Researcher: A phenylalanine on a strand stands out at this site, which belongs to a bacterial UBP-type domain-containing protein.

The target is: MEDRHIPGISLAAAPSGTGCAECLSGDGPGWWLHLRRCAQCGHIGCCDSSPSQHASAHARTAGHPVIRSFEPGEDWFYELPTKKFFRGPRLPDPQSRPPEQPSPGPAGKVPADWREHIHR

The starting minibinder, of 66 residues, is: LIEEIFRLYRSELRRMRAYRRNGGSPVSRRRFERARDEMLYILIEDFGFTKREAEEVFEALMRLAQ

In silico complex, binder last:
Amino acid sequence: MEDRHIPGISLAAAPSGTGCAECLSGDGPGWWLHLRRCAQCGHIGCCDSSPSQHASAHARTAGHPVIRSFEPGEDWFYELPTKKFFRGPRLPDPQSRPPEQPSPGPAGKVPADWREHIHR
Amino acid sequence: LIEEIFRLYRSELRRMRAYRRNGGSPVSRRRFERARDEMLYILIEDFGFTKREAEEVFEALMRLAQ
Repeated sequence: MEDRHIPGISLAAAPSGTGCAECLSGDGPGWWLHLRRCAQCGHIGCCDSSPSQHASAHARTAGHPVIRSFEPGEDWFYELPTKKFFRGPRLPDPQSRPPEQPSPGPAGKVPADWREHIHR
Repeated sequence: LIEEIFRLYRSELRRMRAYRRNGGSPVSRRRFERARDEMLYILIEDFGFTKREAEEVFEALMRLAQ
């Protein structure tokens, strides 16, 4: 069986890329811990533990309140204003995630002491 | 680390323990689930756990909250 009608989820939206869009364009230190997919438009941004927190920034500025994990083996959705996890529709490839994806990433930009630089 | 997280969120975790003990009512179950989801998100997004790790940490925190 499926989940219920969940506004703000689009099965047709392709991910913006394989990494955090803003980090890759030079906004911030350039690395992330985990990635999130905007459930509505497919924006890929770094999680709130990451230095730049681009996924939640996107959610606020675009008015897209639902994210999904963009990490291997994870399929949870999270509605940011209500602070609730839920099971959403299964997303087909490429909407769900790339097959192999480092965390933290991207390769070559992650400092050796990155654990000292995540948000808590 | 779990003890440090417990110290940061002691009051919230003890309230959640009380909701769980009284979880026979629909209201207590909904309050517990909402608080649990918020704590799991904090563990994932502020401490860098995966969801599976956060669930394990949460249960350890609940045991400390006794």

Modeller: That is target Phe85, which meets the binder's second and third helices. All structures and binding outcomes here are computed, not measured. Each candidate is compared with the template, the best design so far.

Researcher: Should Glu38Tyr with Tyr41Arg be avoided?

Modeller: Yes, predicted binding drops. In the template's second helix, Glu38 rests against target Lys83, and Tyr41 against target Tyr78, Leu80 and Phe85. The candidate cannot be placed reliably. Arginine may suit that hydrophobic patch poorly, but either mutation could be responsible.

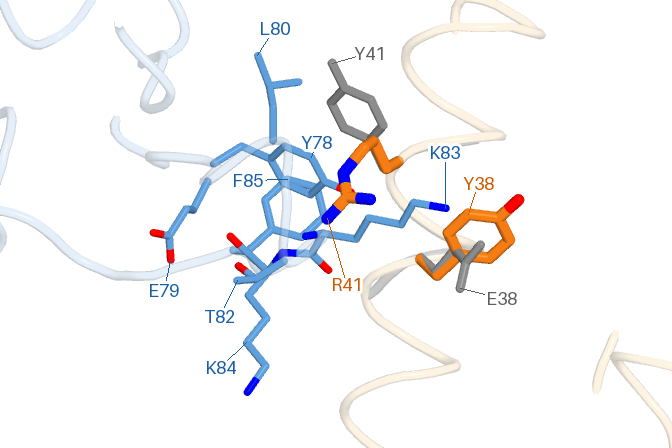
Tyr41Arg and Glu38Tyr overlaid on the template's pose, with old side chains gray, new ones orange, and target residues including Tyr78, Leu80, Lys83 and Phe85 blue. Each close-up shows one of several predicted models, with close polar atoms joined by dashes; the text follows the consensus of the predictions, so the two can differ.

Researcher: If the template acquires Asp46Val and Lys51Arg, where does binding go?

Modeller: Downward, the prediction says. Binder Asp46 makes backbone hydrogen bonds with target Ser49 and Arg120, while Lys51, in the third helix, lies against target Trp76 and Phe85. No dependable pose emerges, and the mutations' effects cannot be separated.

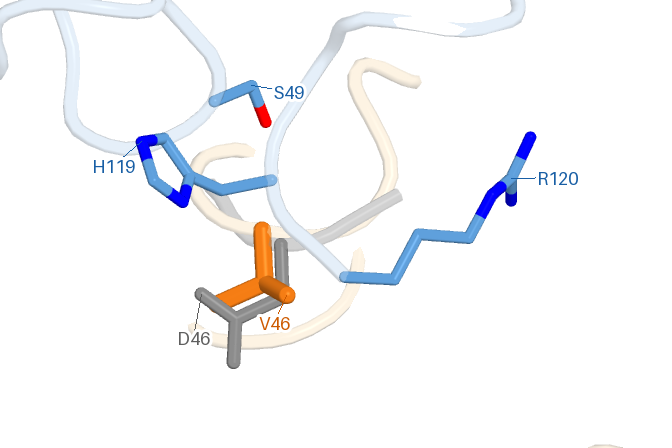
Asp46Val overlaid on the template's pose, with target Ser49, His119 and Arg120.

Researcher: Which direction does binding move with Glu45Phe and Gly48Ala?

Modeller: Downward, as modelled. Glu45, in the second helix, forms a salt bridge with target Arg36 and hydrogen bonds with target Asp48 and Ser49. The binder's loop residue Gly48 also bonds to Ser49 through its backbone. The new arrangement is uncertain; losing either the charge or glycine's flexibility might hurt.

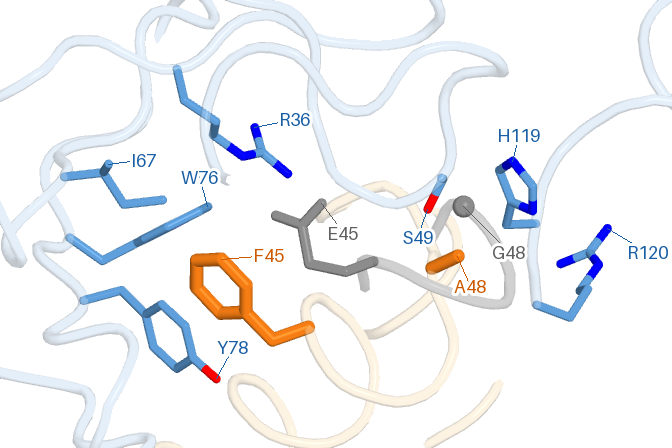
Glu45Phe and Gly48Ala with target Arg36, Ser49, Trp76 and Arg120.

Researcher: Should Glu45Trp alone be avoided?

Modeller: Yes, computed binding falls, and no clear pose remains. Tryptophan is bulky and cannot form the salt bridge with target Arg36, which may explain the loss.

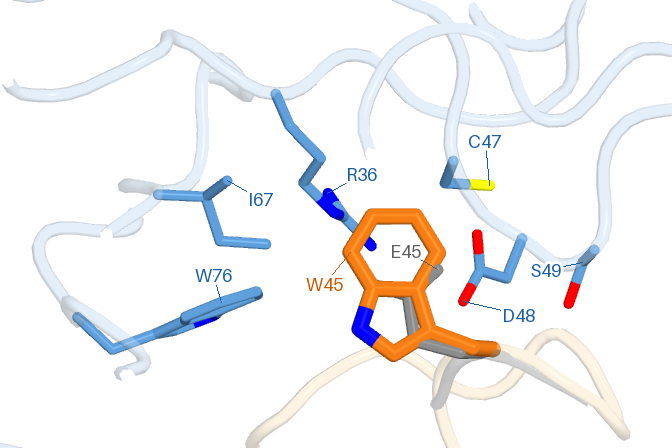
Glu45Trp overlaid on the template's pose, with target Arg36, Asp48 and Ser49.

Researcher: Suppose the template takes Asp46Met. Where does binding move?

Modeller: Probably nowhere; the prediction stays flat, and the template stands. In the second helix, methionine still leans on target Arg120, though the backbone hydrogen bonds disappear. They seem dispensable at this position.

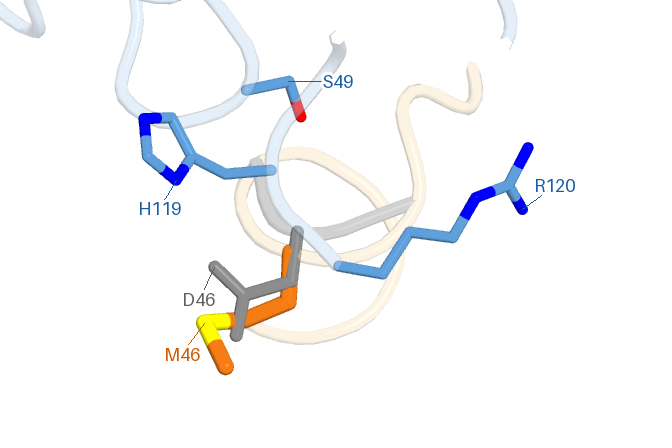
Asp46Met with target Ser49, His119 and Arg120.

Researcher: Which way does binding go with Asp46Trp?

Modeller: Downward, by prediction. The contact with target Arg120 can no longer be established, because the binder's placement is uncertain. A large, rigid ring may fit less readily than flexible methionine.

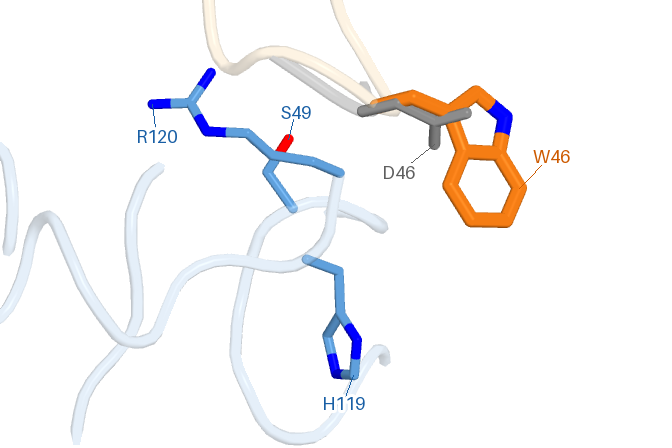
Asp46Trp with target Ser49, His119 and Arg120.

Researcher: Should Glu45Asn be avoided?

Modeller: Yes, modelled binding drops, without a trustworthy pose. Asparagine is polar, but shorter and uncharged. Every replacement here removes the negative charge and fares worse, suggesting that pairing with target Arg36 matters.

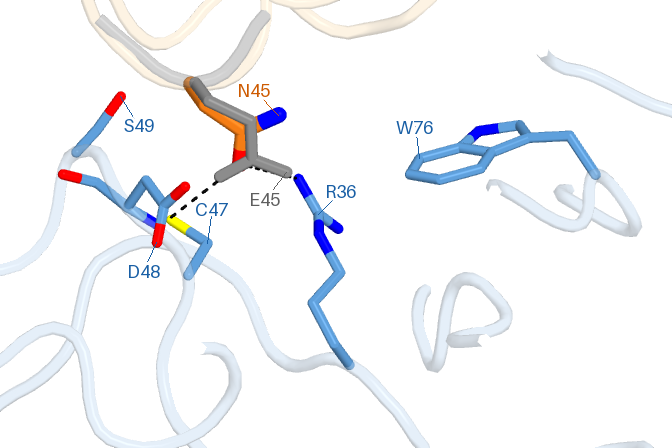
Glu45Asn with target Arg36, Asp48 and Ser49.

Researcher: If the template acquires Tyr41Trp and Phe47Gln, which way does binding move?

Modeller: Most likely downward, according to the prediction. Binder Tyr41 occupies the hydrophobic patch, and Phe47, ending the second helix, lies against target Arg120. The new contacts are unresolved. Tryptophan could crowd the patch, or glutamine could give up useful aromatic packing.

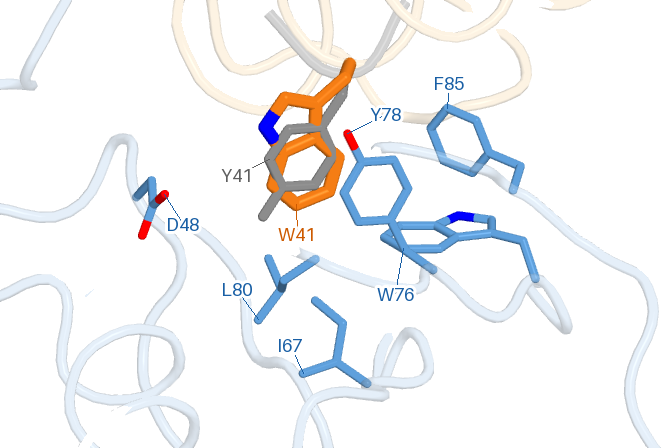
Tyr41Trp with target Ile67, Trp76, Tyr78, Leu80 and Phe85.

Researcher: Which direction does binding move with Asp46Asn?

Modeller: Upward, by a large predicted margin, and this becomes the template. Asparagine keeps aspartate's size and its packing against target Arg120, but the backbone hydrogen bonds go, so the contacts don't explain the gain. Removing the charge seems insufficient by itself, since methionine and tryptophan do that too. A small, neutral, polar group may simply fit best.

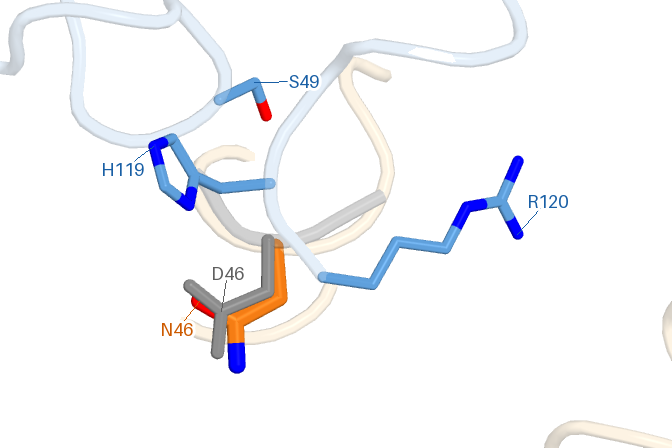
Asp46Asn with target Ser49, His119 and Arg120.

Researcher: Should Asp37Glu with Lys51Leu be avoided?

Modeller: Yes, predicted binding drops sharply. Asp37, in the template's second helix, touches target Phe85 and hydrogen-bonds to its backbone. Binder Lys51 meets target Trp76 and Phe85, with a backbone hydrogen bond to Glu74. The candidate has no settled pose. A longer acid might misalign the bond to Phe85, though leucine may also contribute.

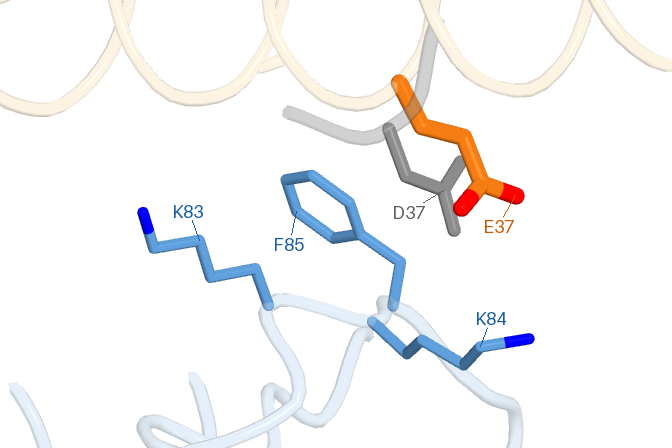
Asp37Glu with target Lys83, Lys84 and Phe85.

Researcher: Suppose the template takes just Asp37Phe. Where does binding go?

Modeller: Steeply downward, as computed, with no reliable placement. Phenylalanine's side chain cannot hydrogen-bond to the backbone of target Phe85. Both results at this position are consistent with a need for a short hydrogen-bond acceptor.

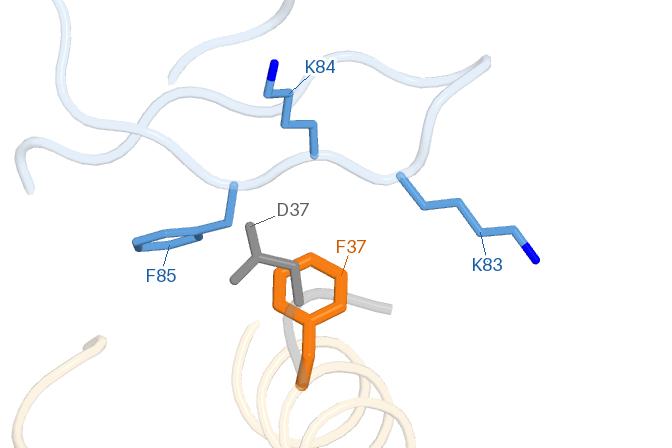
Asp37Phe with target Lys83, Lys84 and Phe85.

Researcher: Which way does binding move with Tyr41Phe and Lys51Phe?

Modeller: Upward in the prediction, so both enter the template. Binder Tyr41 touches target Tyr78 and Phe85 in the outgoing template; Phe41 also reaches Ile67, Trp76 and Leu80. Binder Phe51 keeps lysine's contacts and adds target Met1. Shedding a hydroxyl and a charge plausibly suits this nonpolar surface, though neither mutation can take sole credit.

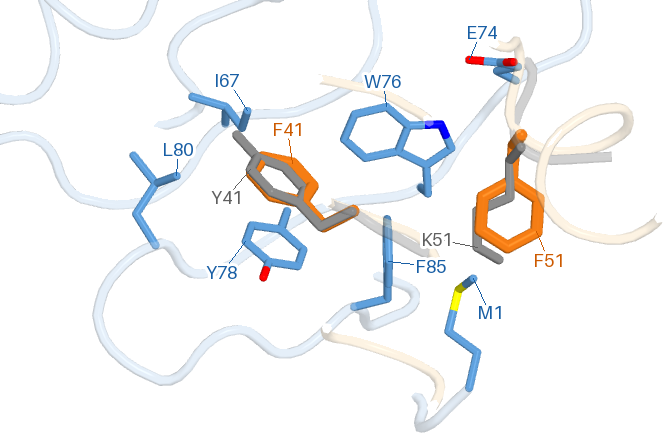
Tyr41Phe and Lys51Phe with target Met1, Ile67, Trp76, Tyr78, Leu80 and Phe85.

Researcher: Should Thr50Arg be avoided?

Modeller: No, it boosts predicted binding and is carried forward. Thr50, in the binder's loop, only grazes target His34 and Glu74. Arginine lies against both, forms a salt bridge with Glu74 and hydrogen-bonds to the backbone of target Pro72. Its reach and positive charge probably account for the gain.

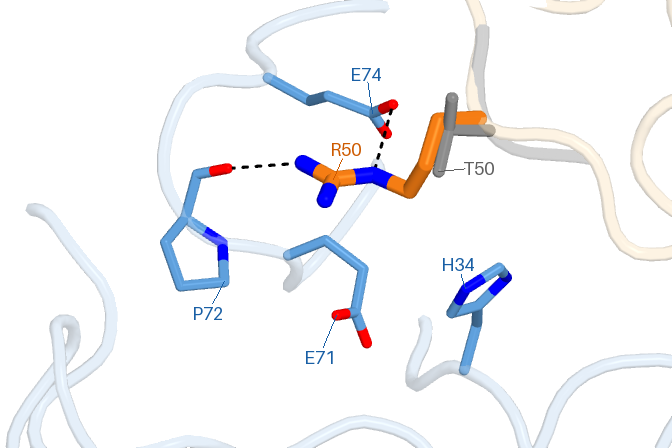
Thr50Arg with target His34, Glu71, Pro72 and Glu74.

Researcher: If the template acquires Phe47Tyr, where does binding move?

Modeller: Probably nowhere; it is computed to stay about level. Either ring rests on target Arg120, and the hydroxyl adds no evident contact. The template keeps Phe47.

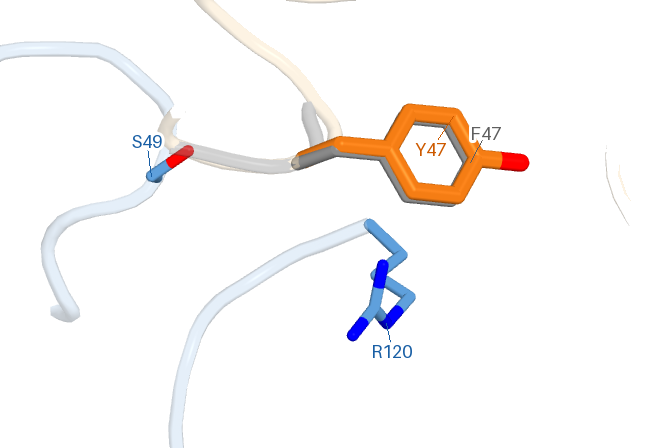
Phe47Tyr with target Ser49 and Arg120.

Researcher: Which direction does binding move with Phe41Tyr and Arg50Thr?

Modeller: Far downward, as modelled. Binder Tyr41 keeps target Tyr78 and Phe85 but loses Ile67, Trp76 and Leu80. Binder Thr50 merely brushes target Glu74, giving up the salt bridge and the contacts with His34 and Pro72. Both losses may matter, in unknown proportions.

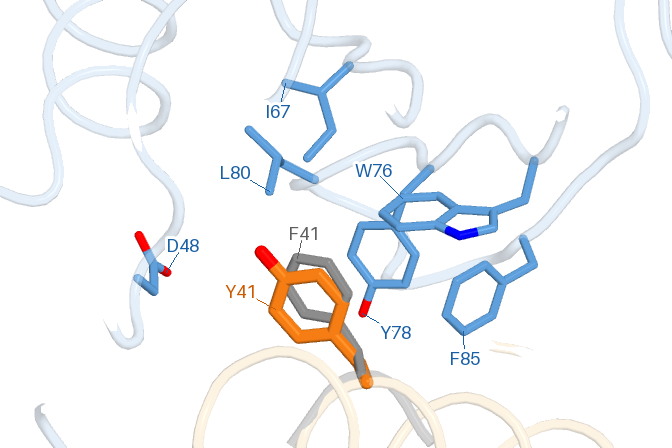
Phe41Tyr with target Ile67, Trp76, Tyr78, Leu80 and Phe85.

Researcher: Should Leu1Arg be avoided?

Modeller: Not necessarily; it is predicted to be neutral. Leu1, at the binder's tip, hardly reaches target Arg120. Arginine brings a like charge near that residue at little apparent cost, perhaps because a chain end can adjust. The template is unchanged.

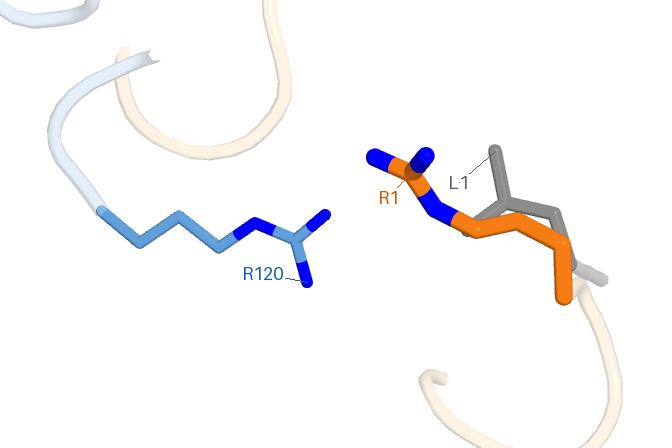
Leu1Arg with target Arg120.

Researcher: Suppose the template takes Ile44Leu and Glu56Ala. Which way does binding go?

Modeller: It is expected to rise, and both are kept. In the second helix, Ile44 touches target Phe85, whereas Leu44 also meets Trp76. Binder Phe51 gains packing against target Glu74 as well. Position 56, in the third helix, has no lasting target contact before or after. Leucine's branching may fit the aromatic surface better, but its effect is not isolated.

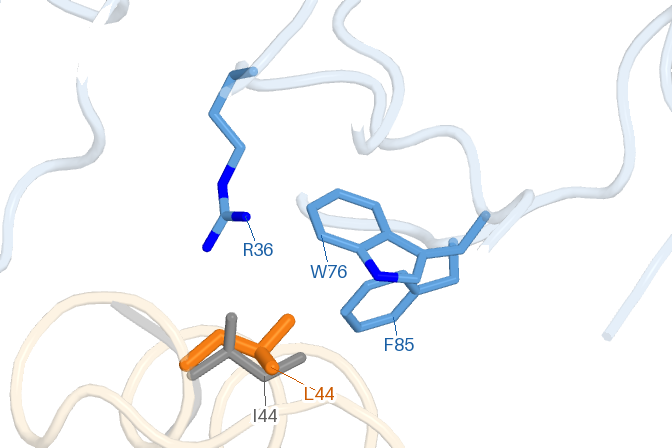
Ile44Leu with target Arg36, Trp76 and Phe85.

Researcher: Which design comes out best overall?

Modeller: The one carrying Tyr41Phe, Ile44Leu, Asp46Asn, Thr50Arg, Lys51Phe and Glu56Ala. Its predicted binding is far better than the starting design's, and its interface is modelled with confidence.

Its sequence is: LIEEIFRLYRSELRRMRAYRRNGGSPVSRRRFERARDEMLFILLENFGFRFREAEAVFEALMRLAQ

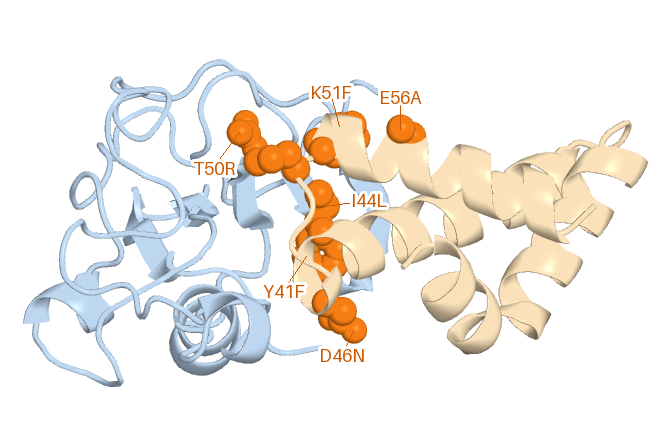
The whole final complex, with the target pale blue, the binder pale orange and side chains that differ from the start as orange spheres.

Researcher: What does this target want from a binder?

Modeller: The predictions favor hydrophobic side chains around target Trp76 and Phe85: phenylalanine at binder positions 41 and 51, and leucine at 40 and 44. Around these they favor polar partners, with binder Asp37 bonding to the backbone of target Phe85, Glu45 pairing with target Arg36, and Arg50 with target Glu74. Binder Glu38 also pairs with target Lys83, and Gly48 bonds to target Ser49. Beside target Arg120, they favor asparagine at binder position 46 and accept phenylalanine or tyrosine at 47.

They disfavor replacing the binder's Asp37 or Glu45, or putting tryptophan at 46. Arginine, tryptophan or a return to tyrosine at 41 also looks unfavorable, though that evidence comes only from paired mutations.